# A nanobody against a DUF2019 domain-containing protein

The target, a DUF2019 domain-containing protein from an unclassified Aureimonas: MITSTELKTASLNVLISEFTESAVRQAELQDDAEFENEDDIEAISREIYWGWEIRDEILARGADGTAALLGLFAYPSMQVKLSAAKAVLHAEPNRAREMIEAIAYASHPPQSGDAGMCLSFIDKQYPWQKE

The starting binder, a nanobody (VHH) of 114 residues: QVQLVETGGGLVQPGGSLRLSCTASGFIDSMLLLTWYRQAPGKQRELVAVIRGSGGNPNYTDSVRGRFTISRDNTKNMVYLQMNSLKPEDTAVYYCNVAPLPSWGQGTQVTVSS

Predicted structure:
């Protein structure tokens, strides 16, 4: 795992690997968490925040970063797909929404519940155009 | 940036009730854990109640189970803590947190006194 300082100089391939691993760890921590345990809540929160730091750096790489995140839509992990779709929502709103919607209907908790909630927020503030 | 503001605290007699509110000013994604903590003077902050925004059953620390109810209104980006049968030992500053938000607000004071 690389440091926050190393993000700025890491290659895009390394950033995508770290983003993917962070999403996998988020799902694992959520599966194991006891919500009354502050240490478990804090660990999940730190991992999510780390994923956001990596996401921000990937997006700072411009179109190459966006394309790399879109490539994660094929990754065989529901959490990786969801995290990537959220990350590209502003850059690729239609493709992101399609993936989030697919996850919402997949009956795969907790990711399907998280995706459904994300759709509800998006629909209230940024109505989608049909293709 | 998401900002959190706690309201609804006050002075109440033992056995009374209060309803705390926590307002979020932005999009809450990832984890969507909605948590109430409290901190009494000279003590460490402790978890009171937690609920997933995506659904599922809330959880509570033992000292409040059956008396407090956490809930969420997704349409208003609000989290509530209904506190019934209040006891002097519930006196504290109450904070909400939405994981993974990194900061704590100023909190809202709850004082249970005769």
């Amino acid at each position: 795992m690389i440091t926050s300082t190393e993000l700025k100089t890491a290659s895009l391939n390394v950033l995508i690997s770290e983003f993917t691993e962070s999403a996998v760890r988020q799902a694992e921590l959520q599966d194991d968490a006891e919500f009354e345990n502050e240490d478990d809540i804090e660990a999940i929160s730190r991992e999510i925040y780390w994923g956001w730091e990596i996401r921000d750096e990937i997006l700072a790489r411009g179109a190459d970063g966006t394309a790399a995140l879109l490539g994660l839509f094929a990754y065989p992990s529901m959490q990786v797909k969801l995290s990537a779709a959220k990350a590209v929502l502003h850059a690729e709103p239609n493709r992101a929404r399609e993936m989030i919607e697919a996850i919402a209907y997949a009956s795969h908790p907790p990711q399907s519940g998280d995706a459904g909630m994300c759709l509800s927020f998006i629909d209230k503030q940024y109505p989608w155009q049909k293709e | 940036q998401v900002q959190l503001v706690e309201t609804g605290g006050g002075l109440v007699q033992p056995g009374g009730s209060l309803r705390l509110s926590c307002t979020a000013s932005g999009f809450i994604d990832s984890m969507l854990l909605l948590t109430w903590y409290r901190q009494a003077p000279g003590k460490q902050r402790e978890l009171v109640a937690v609920i997933r925004g995506s659904g599922g059953n809330p959880n509570y620390t033992d000292s409040v189970r059956g008396r407090f109810t956490i809930s969420r209104d997704n349409t208003k980006n609000m989290v509530y803590l209904q506190m019934n049968s209040l006891k002097p030992e519930d006196t504290a500053v109450y904070y909400c947190n939405v994981a993974p938000l990194p900061s704590w607000g100023q909190g809202t004071q709850v004082t249970v006194s005769s």

The site on the target was mostly helical. On one side lay Q30, a loop bearing E34, F35 and N37, and a helical face made of E38, I41, E42, I44, S45, I48, Y49 and W52. K86, P110, G113, D114, M117, C118 and F121 completed it. Residues are numbered sequentially along each chain, with no antibody numbering scheme.

All structures and outcomes were computed rather than measured, each effect coming from a comparison of predicted interfaces. Every round began from the best design so far, called the parent sequence.

Round 1. Judged against the starting sequence, S30D in CDR1 conferred greatly improved predicted binding. The starting nanobody had no reliable placement on the target. In the variant, D30 rested against target W52, hydrogen-bonded to it, and formed a salt bridge with target K86. A carboxylate can accept a bond from the indole NH while pairing with a lysine's charge, which may explain why it anchored the loop where a neutral serine had not. The edit was carried forward.

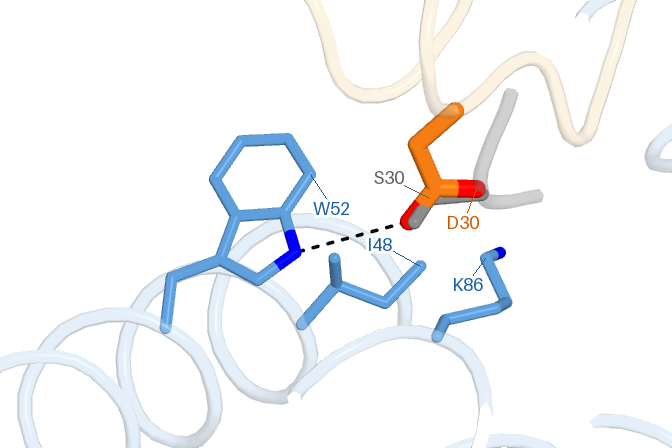
S30D is shown near target I48, W52 and K86, with the old binder laid onto the new pose, the old side chain gray, the new one orange and the target residues blue. The close-ups each come from a single predicted structure, whose polar contacts are dashed; a bond that most other predictions lack is treated as absent in the text.

Round 2. As a result of D30Y, S54D and P100R, predicted affinity fell sharply. The nanobody no longer had a well-defined position. In the parent sequence, D30 had paired with target K86, S54 in CDR2 had hydrogen-bonded to target D114, and P100 in CDR3 had nestled among target S45, I48, Y49 and W52. The edits removed a complementary charge, brought one acid toward another, and exchanged a compact ring for a long cation. Any of these could have been responsible, and none was kept.

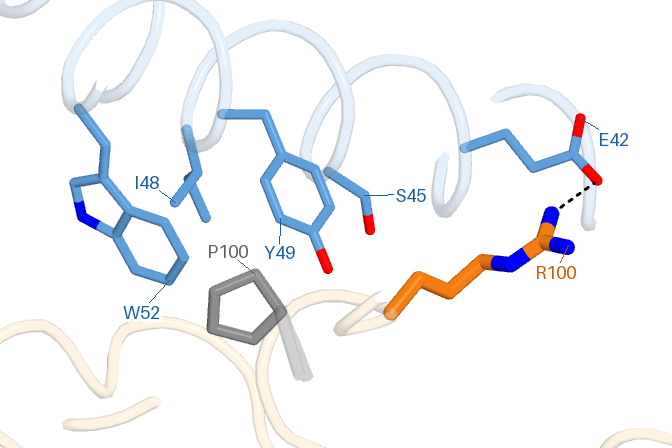
P100R is shown with target E42, S45, I48, Y49 and W52.

Round 3. The model estimated that I28L, D30S and S54T greatly diminished binding. No dependable complex emerged. Binder I28 had only grazed target F121, whereas S54 had lain close against target G113 and M117, where an added methyl group might crowd. Undoing the edit of round 1 was the most plausible cause, although it was not tested alone here. The parent sequence stood.

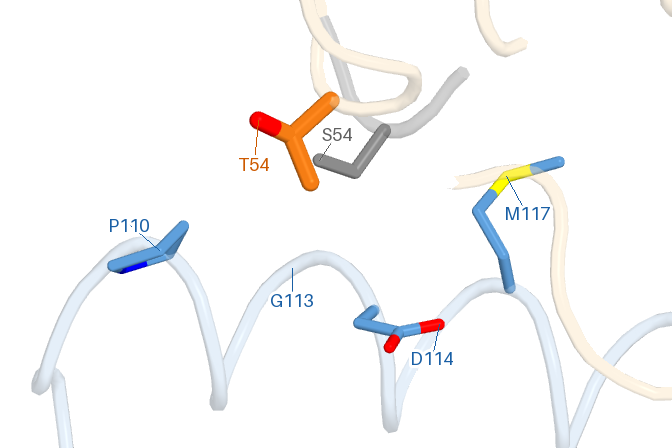
S54T is shown with target P110, G113, D114 and M117.

Round 4. The S54Q variant's computed affinity was far lower than that of the parent sequence. Glutamine still touched target G113, but lacked the serine's hydrogen bond to target D114 and its contact with M117. Binder R52 also lost its salt bridge to target D114. New hydrogen bonds, from the binder's D29 backbone to target K86 and from R52 to the target's Q30 backbone, did not compensate. The longer side chain probably disturbed the fit of CDR2 around the target's aspartate, and serine was retained.

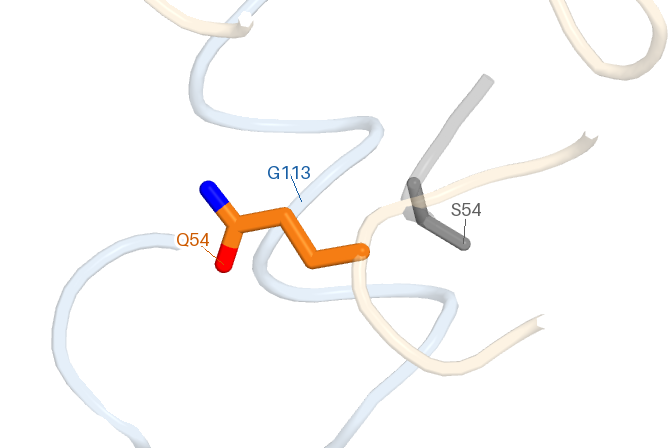
S54Q is shown beside target G113, with the old binder laid onto the new pose.

Round 5. For D30Y, R52K and S54N, the predicted outcome was a large loss of affinity. The variant could not be placed with any certainty. In the parent sequence, R52 had hydrogen-bonded to target Q30, leaned on P110 and paired with D114. Lysine preserves the charge but lacks the broad guanidinium group that can serve several partners at once. Because binder D30 and S54 changed too, the cost of lysine itself remained unknown. All three edits were dropped.

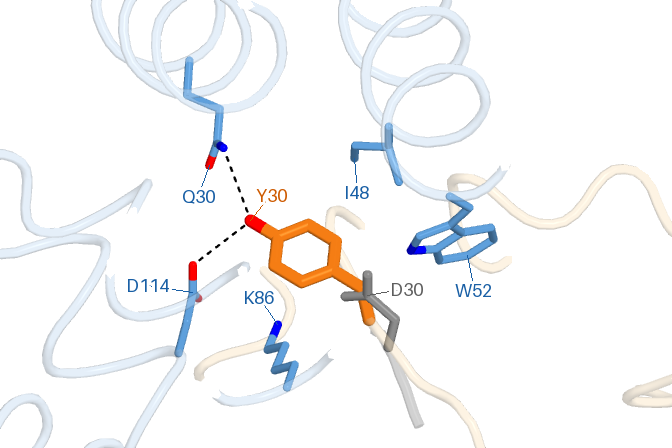
D30Y is shown with target Q30, I48, W52, K86 and D114.

Round 6. F27Y, D29F and V50A were expected to impair binding severely. The model found no settled arrangement for this variant. Binder F27 had made no lasting contact, D29 had brushed target K86, and V50 had lain against target F35. Alanine may have left that aromatic ring less well covered, but such modest contacts did not clearly explain so large a loss. The parent sequence was unchanged.

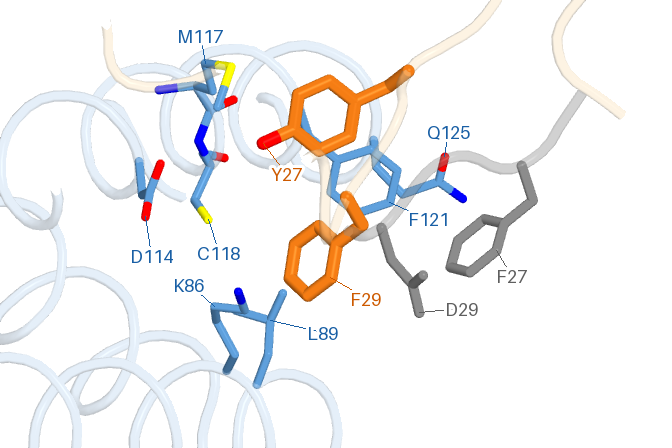
D29F and F27Y are shown with target K86, L89, D114, M117, C118, F121 and Q125.

Round 7. Judged against the parent sequence, F27I conferred essentially no change in predicted binding. Neither side chain engaged the target steadily, which suggested that this position lay outside the working interface. The hydrogen bond from binder D30 to target W52 disappeared without evident cost, so that bond was probably not the main benefit of the aspartate. The edit was not adopted.

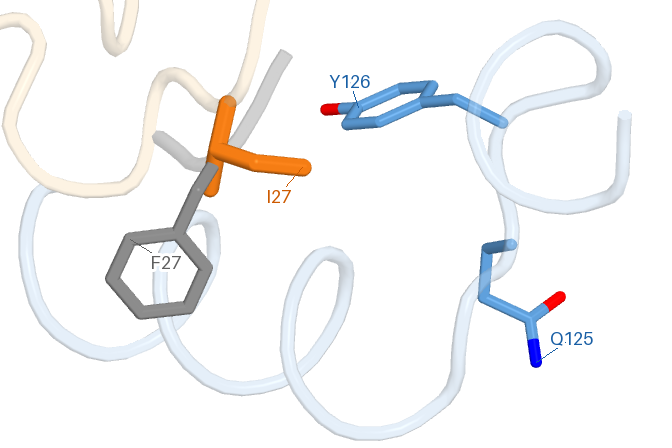
F27I is shown with target Q125 and Y126.

Round 8. With M31V, S54G and N59S, modelled affinity decreased greatly. Binder V31 kept the methionine's contact with target M117 and also reached F121. Glycine at binder position 54, having no hydroxyl, gave up the bond to target D114, and S59 lacked the asparagine's bond to the backbone of target E34. Framework L47 also came away from target N37 and I41. These losses apparently outweighed gains elsewhere, including a backbone hydrogen bond from binder N74 to target S120. The edits were discarded.

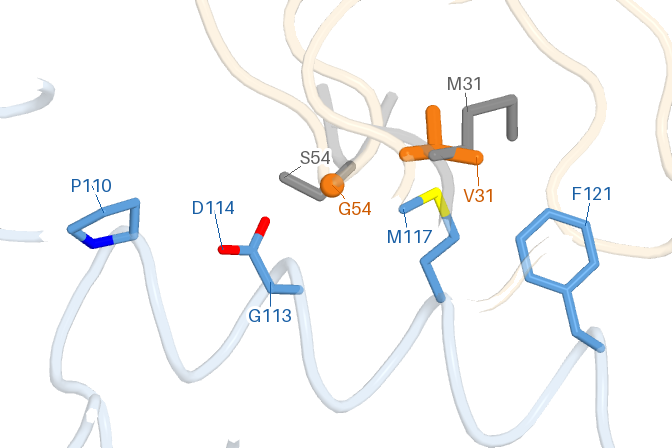
S54G and M31V are shown with target P110, G113, D114, M117 and F121.

Round 9. The model estimated that I28T, L32I and L33F, all in CDR1, boosted binding. Binder L33 had touched target F35 and I41, whereas F33 met F35 and I44. Binder V50 gained contact with target I41, and N59 exchanged its bond to target E34 for contact with F35. Against this, I32 sat more loosely than the leucine had on target I44 and I48, and binder M31 left target M117. Position 28 remained peripheral. Better enclosure of target F35, including an aromatic partner, was a plausible explanation, although no edit was isolated. All three entered the parent sequence.

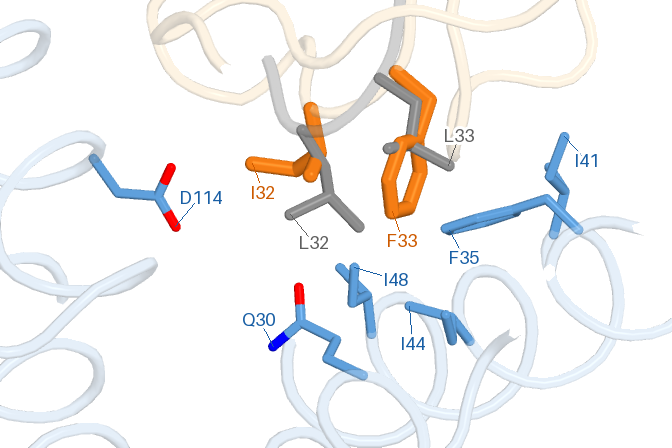
L33F and L32I are shown with target Q30, F35, I41, I44, I48 and D114.

Round 10. The variant carrying G53S, A99V and P102R had a higher predicted affinity than the parent sequence. In CDR3, where alanine had scarcely reached the helix, V99 fitted against target I41 and I44. R102 hydrogen-bonded to target Y49, which proline had only skimmed, and binder L101 gained contact with target I41 and a backbone bond to S45. Position 53 stayed at the edge of target M117. Some packing was lost, including that of binder F33 on target I44 and S54 on target M117, but closer seating of CDR3 seemed to outweigh it. The three edits were carried forward together.

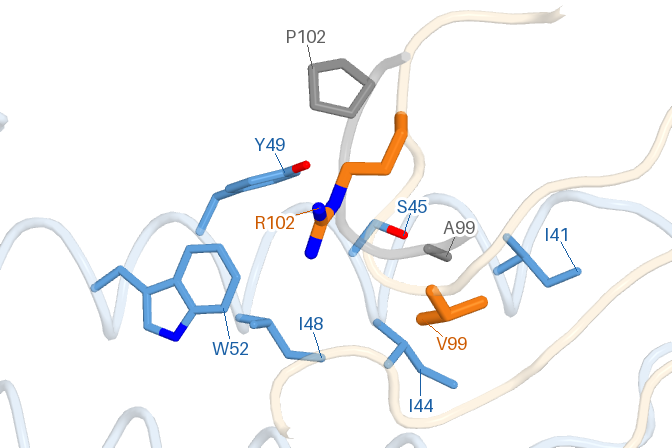
A99V and P102R are shown with target I41, I44, S45, I48, Y49 and W52.

Round 11. For D30Y, P100N and L101R, the prediction was a steep loss of affinity. No consistent binding mode remained. Binder P100 and L101 had covered the target helix from I41 to W52, with the L101 backbone bonded to target S45 and Y49, and polar replacements probably suited this largely nonpolar face poorly. Binder D30, which by now simply rested on target W52, may also have been missed. The parent sequence was kept.

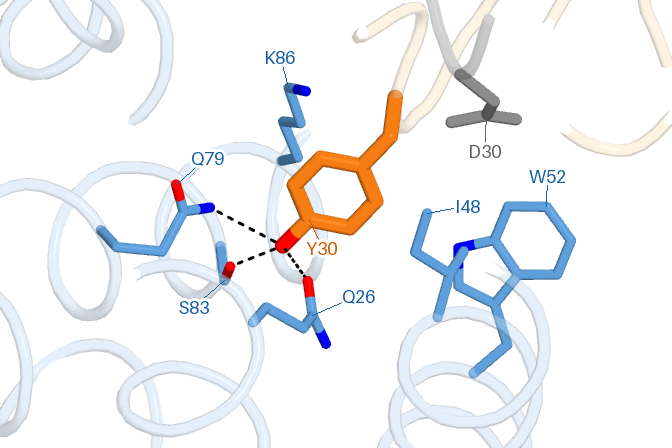
D30Y is shown with target Q26, I48, W52, Q79, S83 and K86.

Round 12. D29F, F33Y and R102P were predicted to impair binding. Binder F29 spread over target K86, L89, C118 and F121, but without the backbone hydrogen bond that D29 had made to the lysine. Y33 kept the contacts with target Q30 and F35 and added I44. Restoring proline at 102 removed the bond to target Y49, while binder V99 and L101 lost their packing against target I44 and S45, respectively. The added hydrophobic contact apparently did not repay the lost bonds and looser CDR3, and the edits were set aside.

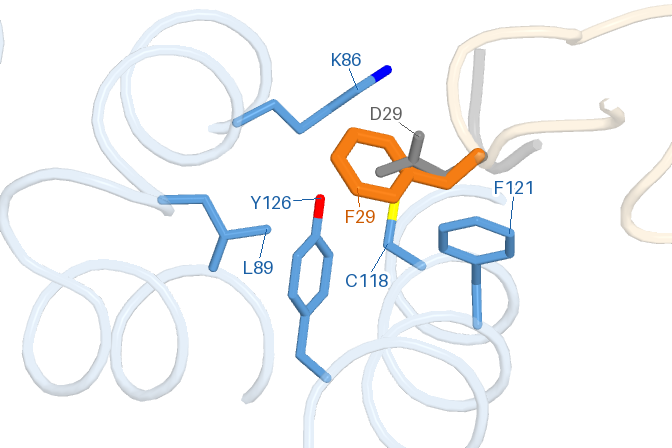
D29F is shown with target K86, L89, C118, F121 and Y126.

Round 13. Judged against the parent sequence, F33M, R52Y and L101E conferred much weaker predicted binding. Binder M33 still found nonpolar partners in target F35, I41 and I44. Y52 lay against target F35 and P110, but replaced neither the arginine's salt bridge to D114 nor its bond to Q30. E101 made only glancing contact with target Y49, giving up the leucine's hold on the helix, and binder V99 slipped off target I41 and I44. Either the lost charge pair or the lost CDR3 packing could have dominated. None of the edits was retained.

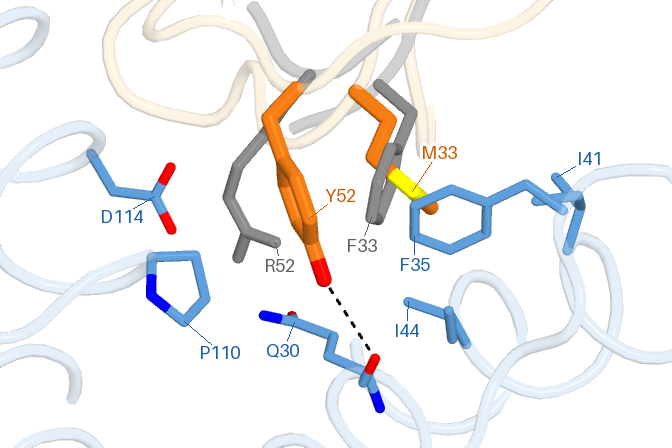
R52Y and F33M are shown with target Q30, F35, I41, I44, P110 and D114.

Round 14. As a result of I32P, T35A and P100F, computed affinity dropped steeply. The nanobody's placement became uncertain. Binder I32 and T35 had touched the target only lightly, though a proline at 32 could have reshaped CDR1. Phenylalanine at 100 was hydrophobic but perhaps too large for the space that proline had occupied among target S45, I48, Y49 and W52. These causes could not be separated, and the parent sequence stood.

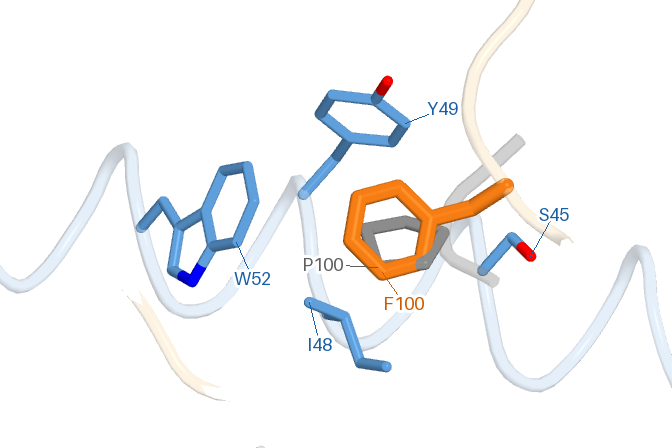
P100F is shown with target S45, I48, Y49 and W52.

Round 15. The model estimated that S54H, N59M and R102I greatly diminished binding. The nanobody shifted on the target. Binder H54 touched target M117 as well as G113, and M59 stayed against target F35, but I102 lost the arginine's bond to target Y49 and found no stable partner. Binder V99 left target I44, and L101 lost both its contact with target I41 and its backbone bond to S45. Bulk at 54 or removal of the arginine may have unseated CDR3. The edits were rejected.

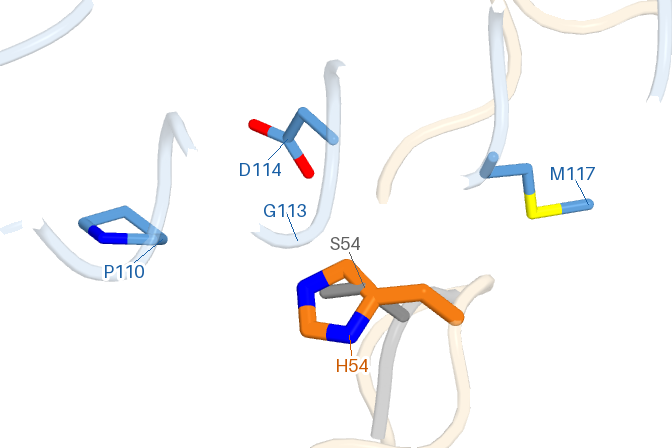
S54H is shown with target P110, G113, D114 and M117.

The best design overall came from round 10. It carried I28T, S30D, L32I, L33F, G53S, A99V and P102R, had a confidently modelled interface, and was predicted to bind far better than the starting nanobody.

Its sequence: QVQLVETGGGLVQPGGSLRLSCTASGFTDDMIFLTWYRQAPGKQRELVAVIRSSGGNPNYTDSVRGRFTISRDNTKNMVYLQMNSLKPEDTAVYYCNVVPLRSWGQGTQVTVSS

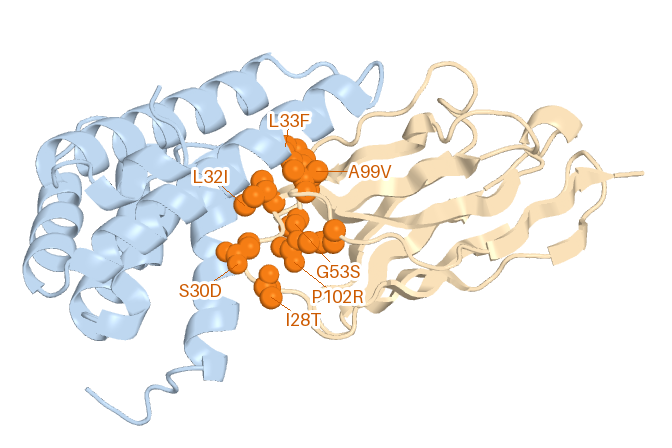
The whole final complex is shown with the target pale blue, the binder pale orange and the side chains that differ from the start as orange spheres.

The predictions favored a binder that engaged this target with all three CDRs. In CDR1, the clearest preference was for aspartate at 30 beside target W52, the only gain traced to a single edit. Its early salt bridge was absent from the final interface, where target K86 bonded to the backbone of binder D29 instead. In CDR2, the predictions favored arginine at 52 to engage target D114 and Q30, and a small serine at 54 against target G113. Target F35 was enclosed by binder F33, V50, N59 and framework L47, a mostly nonpolar setting, while framework N74 rested on target M117. Along the target helix from I41 to W52, the favored CDR3 offered nonpolar V99, P100 and L101, followed by R102 as a hydrogen-bond donor to target Y49.

The predictions disfavored glutamine at binder position 54, and every other replacement of that serine also occurred in a much poorer variant. Tyrosine at 30, loss of either arginine, replacement of P100 and a charge at 101 likewise appeared worth avoiding, although each was seen only alongside other edits. Added contact generally did not help predicted binding when it came at the expense of the pairing with target D114 or the close fit of CDR3 on the helix.